Target, a YbjN domain-containing protein from Actinomycetota: MSDALDPAQLAELERSIDGWLAELLNEYDHIAAVDRDEGDVIRWYVRMIGEEKDFTTVWMTLGQRTLRYETYVMPAPEENERALYENLLRRNEKLTGVHFSIGGEDAVFLRGEMATHLVDKDDIDRILGTVYATVEQCFRSLLAIGFASKFSGN

Starting binder, a nanobody (VHH): QVQLVESGGGVVQTGDSLMLSCTVSGHTSNIYVMGWFRQTPRKQREFVAAIYVKYGITIYGNSVKGRFTVSRDNAKNMVYLRMNSLKPEDTAVYFCAVERGEIGPYFEPAAYDYWGQGTQVTVSS

A model of the two together, with the target as the first chain:
Amino acid sequence: MSDALDPAQLAELERSIDGWLAELLNEYDHIAAVDRDEGDVIRWYVRMIGEEKDFTTVWMTLGQRTLRYETYVMPAPEENERALYENLLRRNEKLTGVHFSIGGEDAVFLRGEMATHLVDKDDIDRILGTVYATVEQCFRSLLAIGFASKFSGN
Amino acid sequence: QVQLVESGGGVVQTGDSLMLSCTVSGHTSNIYVMGWFRQTPRKQREFVAAIYVKYGITIYGNSVKGRFTVSRDNAKNMVYLRMNSLKPEDTAVYFCAVERGEIGPYFEPAAYDYWGQGTQVTVSS
Repeated sequence: MSDALDPAQLAELERSIDGWLAELLNEYDHIAAVDRDEGDVIRWYVRMIGEEKDFTTVWMTLGQRTLRYETYVMPAPEENERALYENLLRRNEKLTGVHFSIGGEDAVFLRGEMATHLVDKDDIDRILGTVYATVEQCFRSLLAIGFASKFSGN
Repeated sequence: QVQLVESGGGVVQTGDSLMLSCTVSGHTSNIYVMGWFRQTPRKQREFVAAIYVKYGITIYGNSVKGRFTVSRDNAKNMVYLRMNSLKPEDTAVYFCAVERGEIGPYFEPAAYDYWGQGTQVTVSS
């Protein structure tokens, strides 16, 4: 027995997520665009505009078992790496459904996943809101740690 | 519409320095990231360096960190790449690129909206 969606169920959820994202795009001023990947991967790019970080784009990838979501937060720190990574680990302790991690080029990402069969509009709304709020709350302070000699805080 | 023109490429020897320039023209008011990439035949474009315009943060690929410096002249809409301690491995076509809105991370070529035609740098041993 598997929680994996079959192709028909997956296609229906894909259409639902299309619709829910269109609704959220109209509902929130900070959601600026929703785009689709052109390849075979079922993926959305949700671009959000913030005050602390100008752009936070969430990549949402729908699989048969798992909806994965991520956003790029900041470049690899050029200084104070120990303090930065400790800060990220302590923030992870307080987060639900998302976590900071190191990704390509050692850049800092915020990532999460949930079971595909459980996904509804409230989950999509919560995912986007959590990512947006987390990045807005932490971005300037993380830059001030990892790029202290260059970051003005403006 | 943005146009990018690189200049300053050439043939140099191992250990030399070289400065590349990128002139950015057209609709330049909302540039978010300016990046440098390089490519050798039959390979994908490799991230070299980038600058976040608003934050003034410069970023470097691991193979060039400590040797290359990226900078910007806002008044002239110019981006520079100063390359010191050049090695034969730095031989490539160098491209400048701009991103107006962050669709993806700075190190992914797909994140960039506009590209220059490239300038050849050849480092002889």

The site spans target strands bearing F55, T57, W59, Y72 and F109, loops bearing K53, D54 and P75, and a partly helical stretch from F139 to F151. The nanobody meets it mainly with CDR2 and CDR3. Numbering is sequential along each chain and follows no antibody scheme.

All structures and effects on binding here are computed, not measured. Each trial makes one or more swaps in the parent, the best design so far.

## Trial 1

F107->L shrinks a CDR3 side chain that rests against target G104, E105 and F109. Predicted affinity falls sharply, and the parent stays. No reliable binding pose emerges, suggesting that leucine cannot replace the broad, flat ring on this patch.

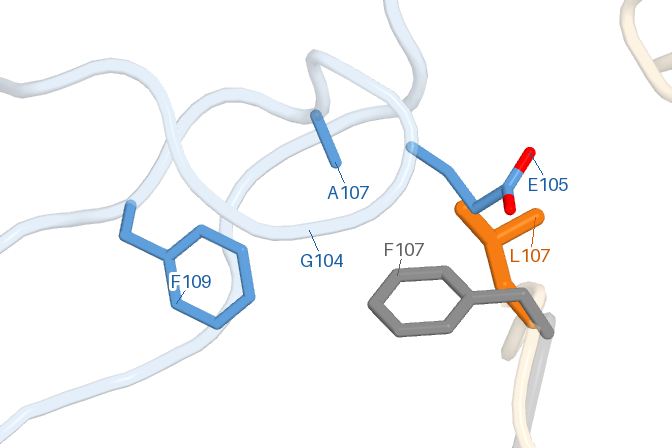
F107->L overlaid on the parent's pose, with the old side chain gray, the new one orange and target G104, E105, A107 and F109 blue. Throughout, dashed lines are the polar contacts of just the one model drawn; the text goes by what most predictions agree on, which may be fewer bonds.

## Trial 2

Y55->H + T58->D changes CDR2. Binder Y55 hydrogen-bonds to the target's D54 backbone and touches F139, while binder T58 hydrogen-bonds to target K150. Predicted affinity is about unchanged, and neither swap is kept.

H55 lies against target F151. D58 forms a salt bridge with target K150 but sits near the negative E78, and binder Y52, K54 and I57 lose some packing. Gains and losses plausibly cancel.

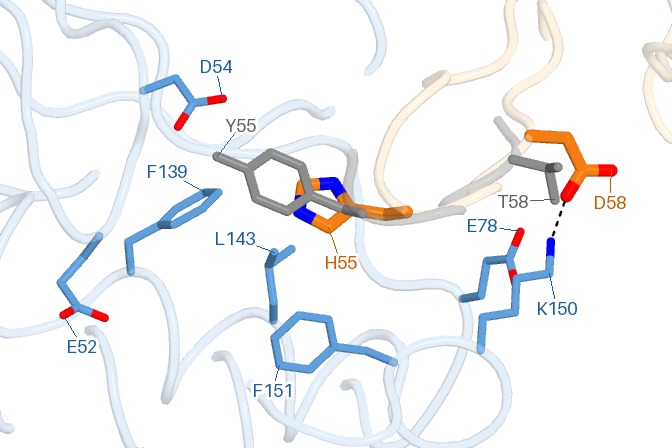
Y55->H + T58->D with target D54, E78, F139, K150 and F151.

## Trial 3

Y52->F + I57->M also alters CDR2, where Y52 packs against and hydrogen-bonds to target Y72, and I57 touches target L143 and F147. The variant is predicted to bind more weakly and is set aside.

Both new side chains meet target P75, and M57 retains F147, but their contacts with Y72 and L143 are gone. Binder Y32 and Y55 also lose packing. The missing hydroxyl, the more flexible methionine or both could be responsible.

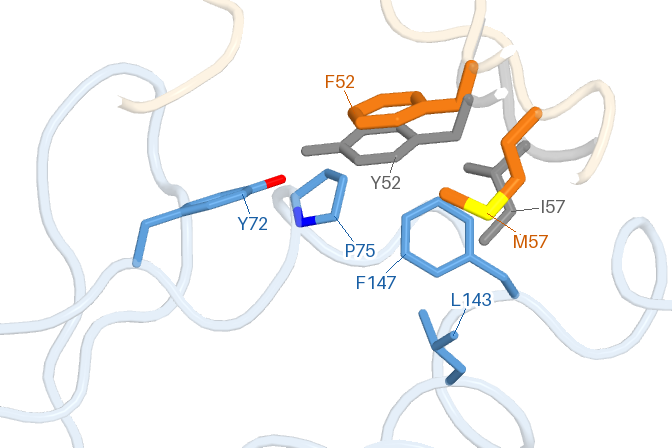
Y52->F + I57->M with target Y72, P75, L143 and F147.

## Trial 4

Y52->W + F107->L replaces the binder's hydrogen-bond partner for target Y72 and its ring on target G104, E105 and F109. The pair is predicted to destabilize the complex, so the parent stands.

W52 reaches target K53, P75 and F139, while L107 holds only E105. Binder E102 loses packing and a backbone hydrogen bond, though binder N62 and E108 gain contacts. The setback is smaller than with F107->L alone, so tryptophan may partly compensate.

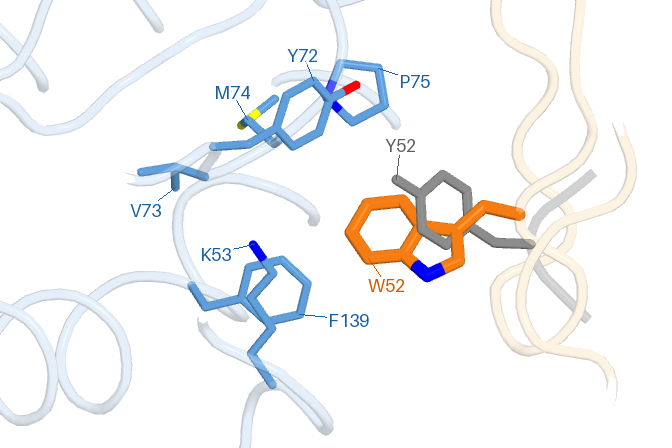
Y52->W with target K53, Y72, P75 and F139.

## Trial 5

Y32->F + K54->Y changes a CDR1 residue lying on target D54 and F55, and a CDR2 lysine salt-bridged to D54. Predicted affinity falls steeply, and both swaps are dropped. The variant cannot be placed with confidence. Losing the hydroxyl or crowding the target loop with a new ring might explain this.

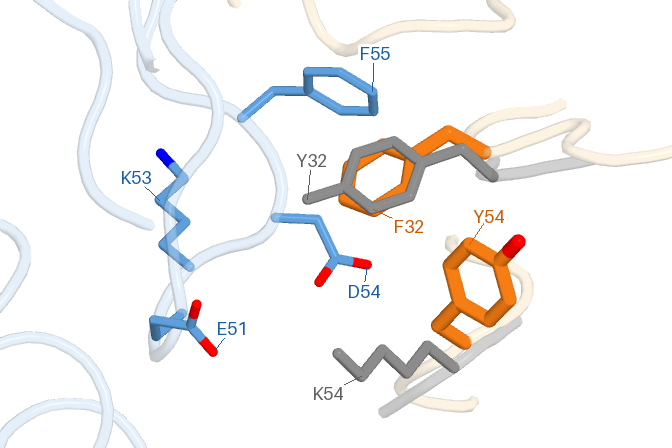
Y32->F + K54->Y with target E51, K53, D54 and F55.

## Trial 6

G104->S + Y106->Q edits CDR3, where G104 grazes target W59 and Y106 sits against target Y72 and P75. Binding is predicted to be much weaker, and the parent is retained.

S104 packs against W59, but Q106 only brushes Y72, and binder F107 loses target F109 amid other shifts. Loss of the tyrosine's aromatic surface is a likely cause, although the serine may contribute.

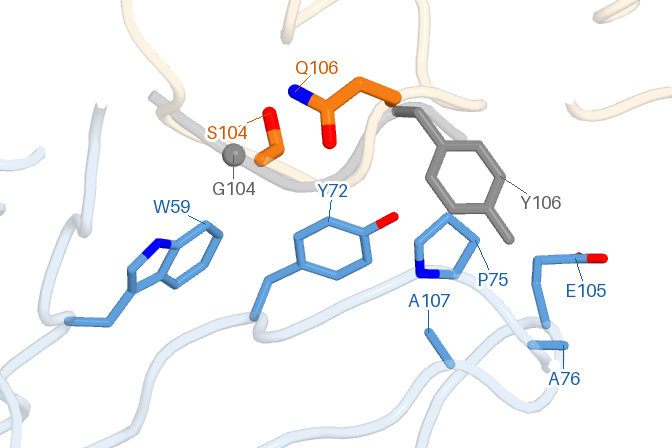
G104->S + Y106->Q with target W59, Y72 and P75.

## Trial 7

K54->V + T58->P replaces the CDR2 residues that form a salt bridge with target D54 and a hydrogen bond with target K150. Predicted affinity rises, and this variant becomes the parent.

V54 hardly reaches D54, P58 rests against K150, and binder I57 gains target F151. Proline may steady the backbone in a shape suited to this hydrophobic patch, though neither swap is tested alone. The old polar contacts appear dispensable.

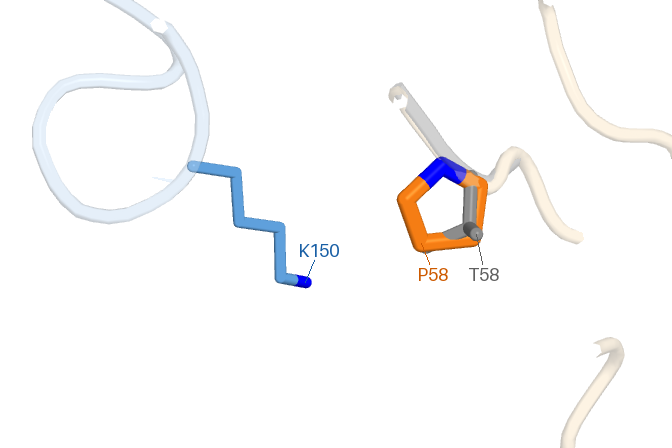
T58->P beside target K150.

## Trial 8

G104->K + P105->E puts charges into CDR3, where G104 skims target W59 and P105 lies on target Y72 and F109. The swaps are predicted to destabilize the complex greatly and are discarded.

The binder adopts a different pose. Its K104 finds no lasting partner, while its E105 forms a salt bridge with target R91 and meets Q137 and S141. Long, charged side chains probably fit the original aromatic surface poorly.

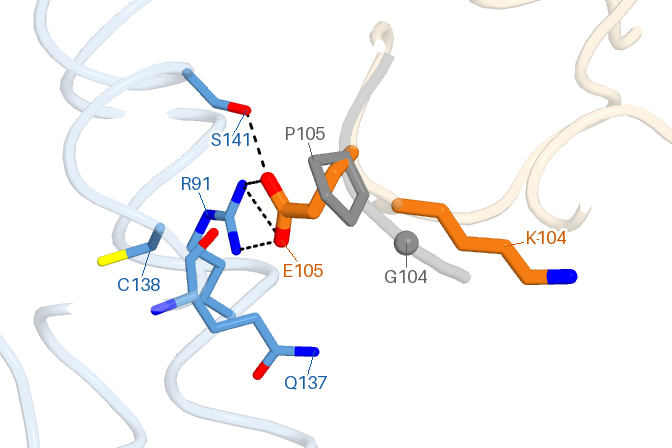
G104->K + P105->E, with the parent laid onto the new pose near target R91, Q137, C138 and S141.

## Trial 9

Y52->H + F107->T replaces binder rings that contact target Y72 and P75, and target G104, E105 and F109, respectively. A large fall in predicted affinity leaves the parent in place. There is no dependable pose to inspect. Removing F107 could be enough, as trial 1 suggests, but the histidine's share is unknown.

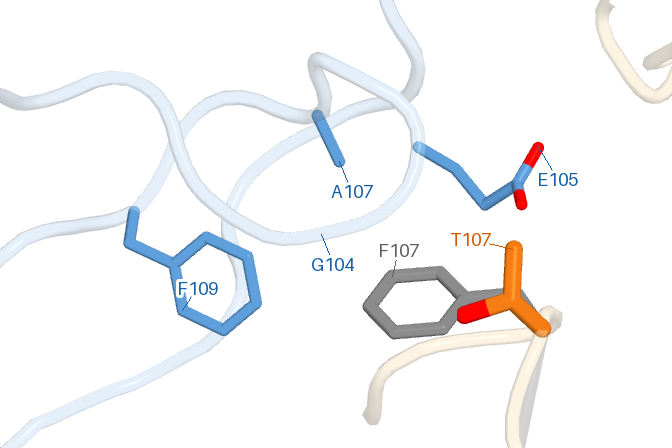
F107->T overlaid on the parent's pose, with target G104, E105, A107 and F109.

## Trial 10

G101->V + F107->S enlarges a CDR3 glycine in faint contact with target F55 and removes the ring on target G104, E105 and F109. This design is predicted to bind far more weakly and is not kept. Its placement is uncertain. Serine likely leaves the ring's patch uncovered, and valine may also restrict the loop.

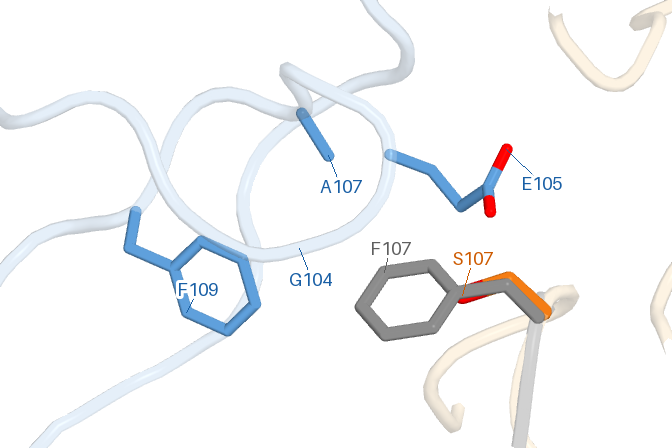
F107->S overlaid on the parent's pose, with target G104, E105, A107 and F109.

## Trial 11

I103->L moves a side-chain branch in a CDR3 residue whose backbone hydrogen-bonds to target W59. Predicted affinity holds roughly level, and the parent keeps isoleucine. L103 preserves the bond and adds packing against target Y45. A contact made through the backbone may explain why either isomer serves.

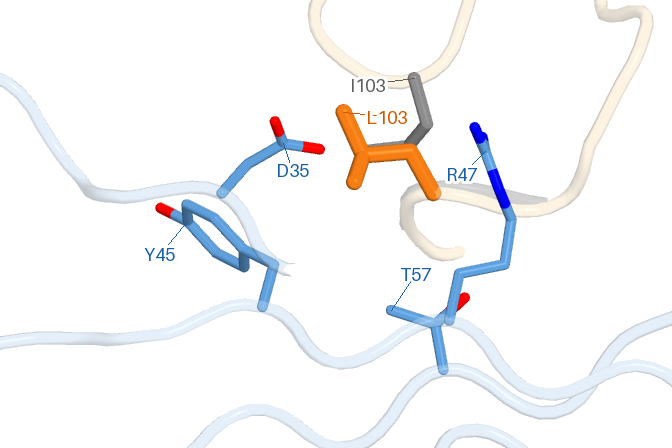
I103->L with target D35, Y45, R47 and T57.

## Trial 12

Y55->I + I57->V trims CDR2. Binder Y55 hydrogen-bonds to the target's D54 backbone and touches F139 and F151, while binder I57 covers target L143, F147 and F151. Predicted affinity drops a long way, and the parent stays.

No convincing pose is found. Isoleucine cannot supply tyrosine's hydrogen bond, and the smaller pair probably covers too little of the hydrophobic patch.

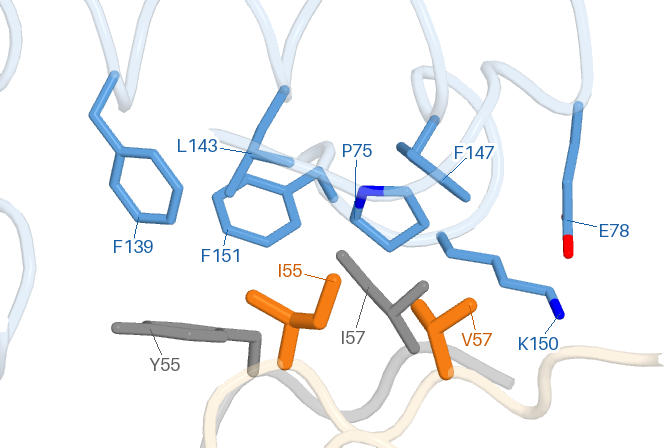
Y55->I + I57->V with target F139, L143, F147 and F151.

## Trial 13

Y52->R + I57->V changes the binder tyrosine on target Y72 and P75 and the isoleucine on target L143, F147 and F151. The complex is predicted to be much less stable, so neither swap carries forward. The pose is again unresolved. I57->V is shared with trial 12, making it a suspect, but a charge beside nonpolar residues could also be costly.

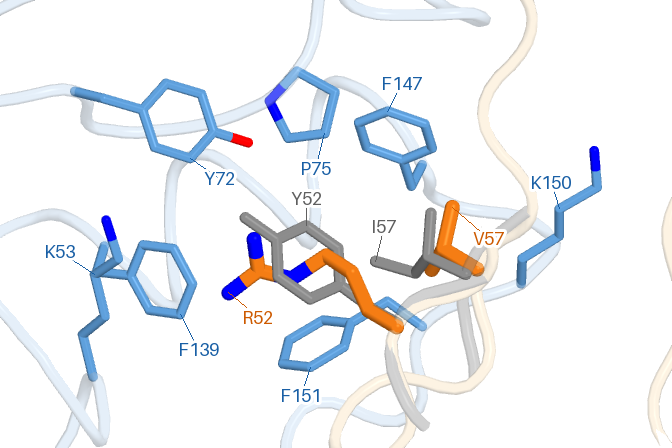
Y52->R + I57->V overlaid on the parent's pose, with target K53, Y72, P75, F147 and F151.

## Trial 14

E102->D shortens a CDR3 residue that forms a salt bridge with target K53, touches F55 and Y72, and hydrogen-bonds through its backbone to target T57. Predicted affinity falls, and glutamate stays.

D102 keeps F55 and T57 but loses K53 and Y72. The charge is the same, so reach seems to be what matters.

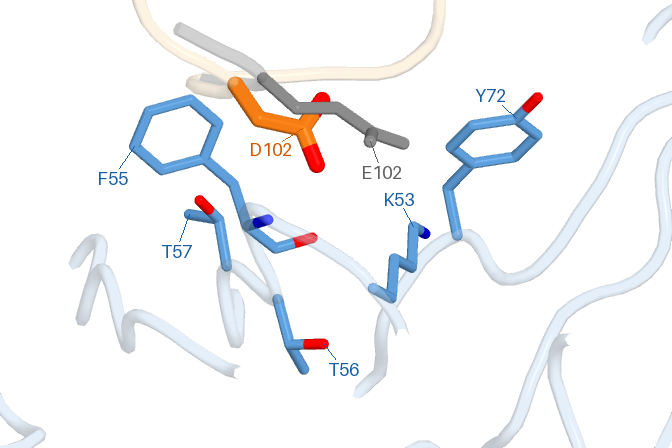
E102->D with target K53, F55, T57 and Y72.

## Trial 15

G104->A adds a methyl group to the binder glycine that grazes target W59. The design is predicted to bind more tightly and becomes the parent.

A104 still only brushes W59, while binder N62 gains a hydrogen bond to target D106. Local packing does not explain the gain; alanine may help by reducing the flexibility of CDR3.

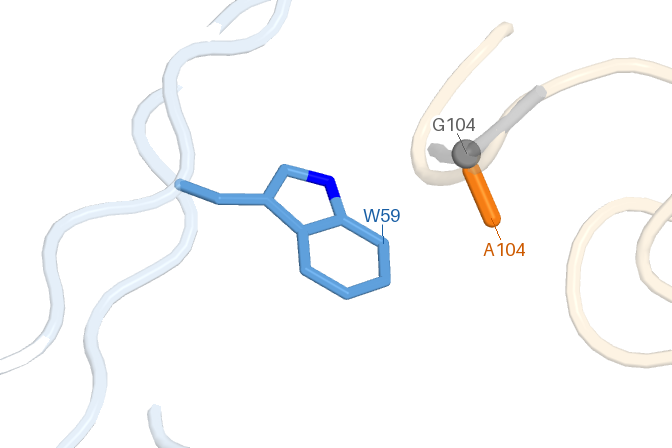
G104->A beside target W59.

## Trial 16

E99->A + R100->L removes opposite charges from CDR3. Binder E99 has no persistent target contact, and R100 only skims target F55. The pair is predicted to stabilize the complex, and both swaps are kept.

The new side chains are no more engaged than the old, but binder I103 now meets target R47. The effect may be indirect, through loop shape, and cannot be assigned to either swap.

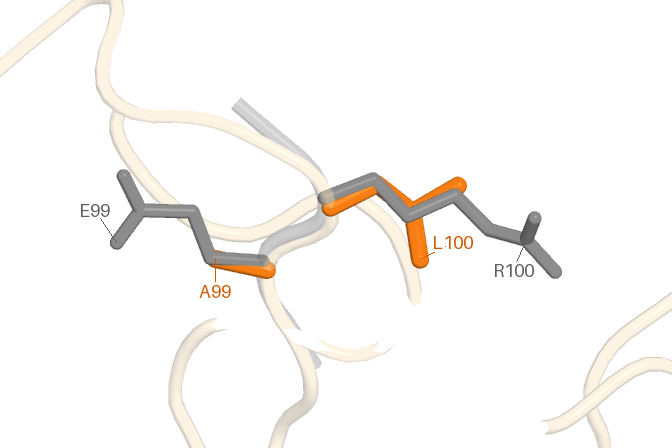
E99->A + R100->L, with no target residue near enough to draw.

## Trial 17

I59->R + F107->P replaces a CDR2 contact with target P75 and the CDR3 ring on target G104, E105 and F109. Predicted affinity falls heavily, and the parent stands. No trustworthy pose results. Proline removes the aromatic surface and may distort the loop, while arginine puts charge at a nonpolar contact; either could contribute.

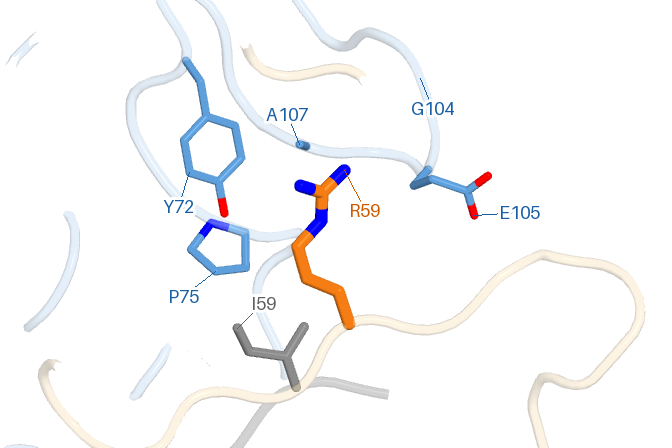
I59->R with target Y72, P75, G104, E105 and A107.

## The final design

The best design comes from trial 16 and carries K54->V + T58->P + E99->A + R100->L + G104->A. It is predicted to bind far more tightly than the start, with a confidently modelled interface.

Final sequence: QVQLVESGGGVVQTGDSLMLSCTVSGHTSNIYVMGWFRQTPRKQREFVAAIYVVYGIPIYGNSVKGRFTVSRDNAKNMVYLRMNSLKPEDTAVYFCAVALGEIAPYFEPAAYDYWGQGTQVTVSS

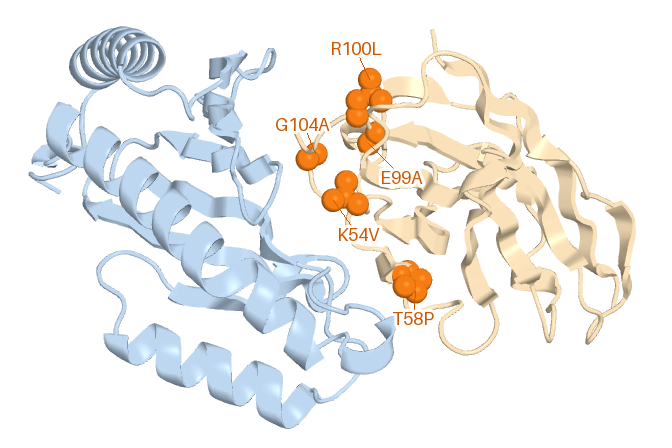
The whole final complex, with the target pale blue, the binder pale orange and side chains that differ from the start as orange spheres.

## What this target wants

In CDR3, the predictions favor a phenylalanine ring at 107 against target G104, E105 and F109, and a glutamate at 102 long enough to reach target K53. Single swaps support both. Paired swaps suggest keeping binder P105 and Y106 against target Y72. Binder position 103 accepts isoleucine or leucine, alanine is preferred to glycine at 104, and the uncharged pair A99 and L100 is favored despite little direct contact.

In CDR1 and CDR2, where all evidence comes from paired swaps, the predictions favor Y55 and I57 covering the target's F139, L143, F147 and F151 patch, with binder V54 and P58 alongside. The best design also retains Y52 hydrogen-bonded to target Y72, I59 on target P75, and Y32 on target D54 and F55.

The predictions argue against shrinking the binder's aromatic and hydrophobic contacts, shortening E102, or introducing charges against the target's nonpolar surfaces. A new salt bridge does not by itself ensure higher predicted affinity.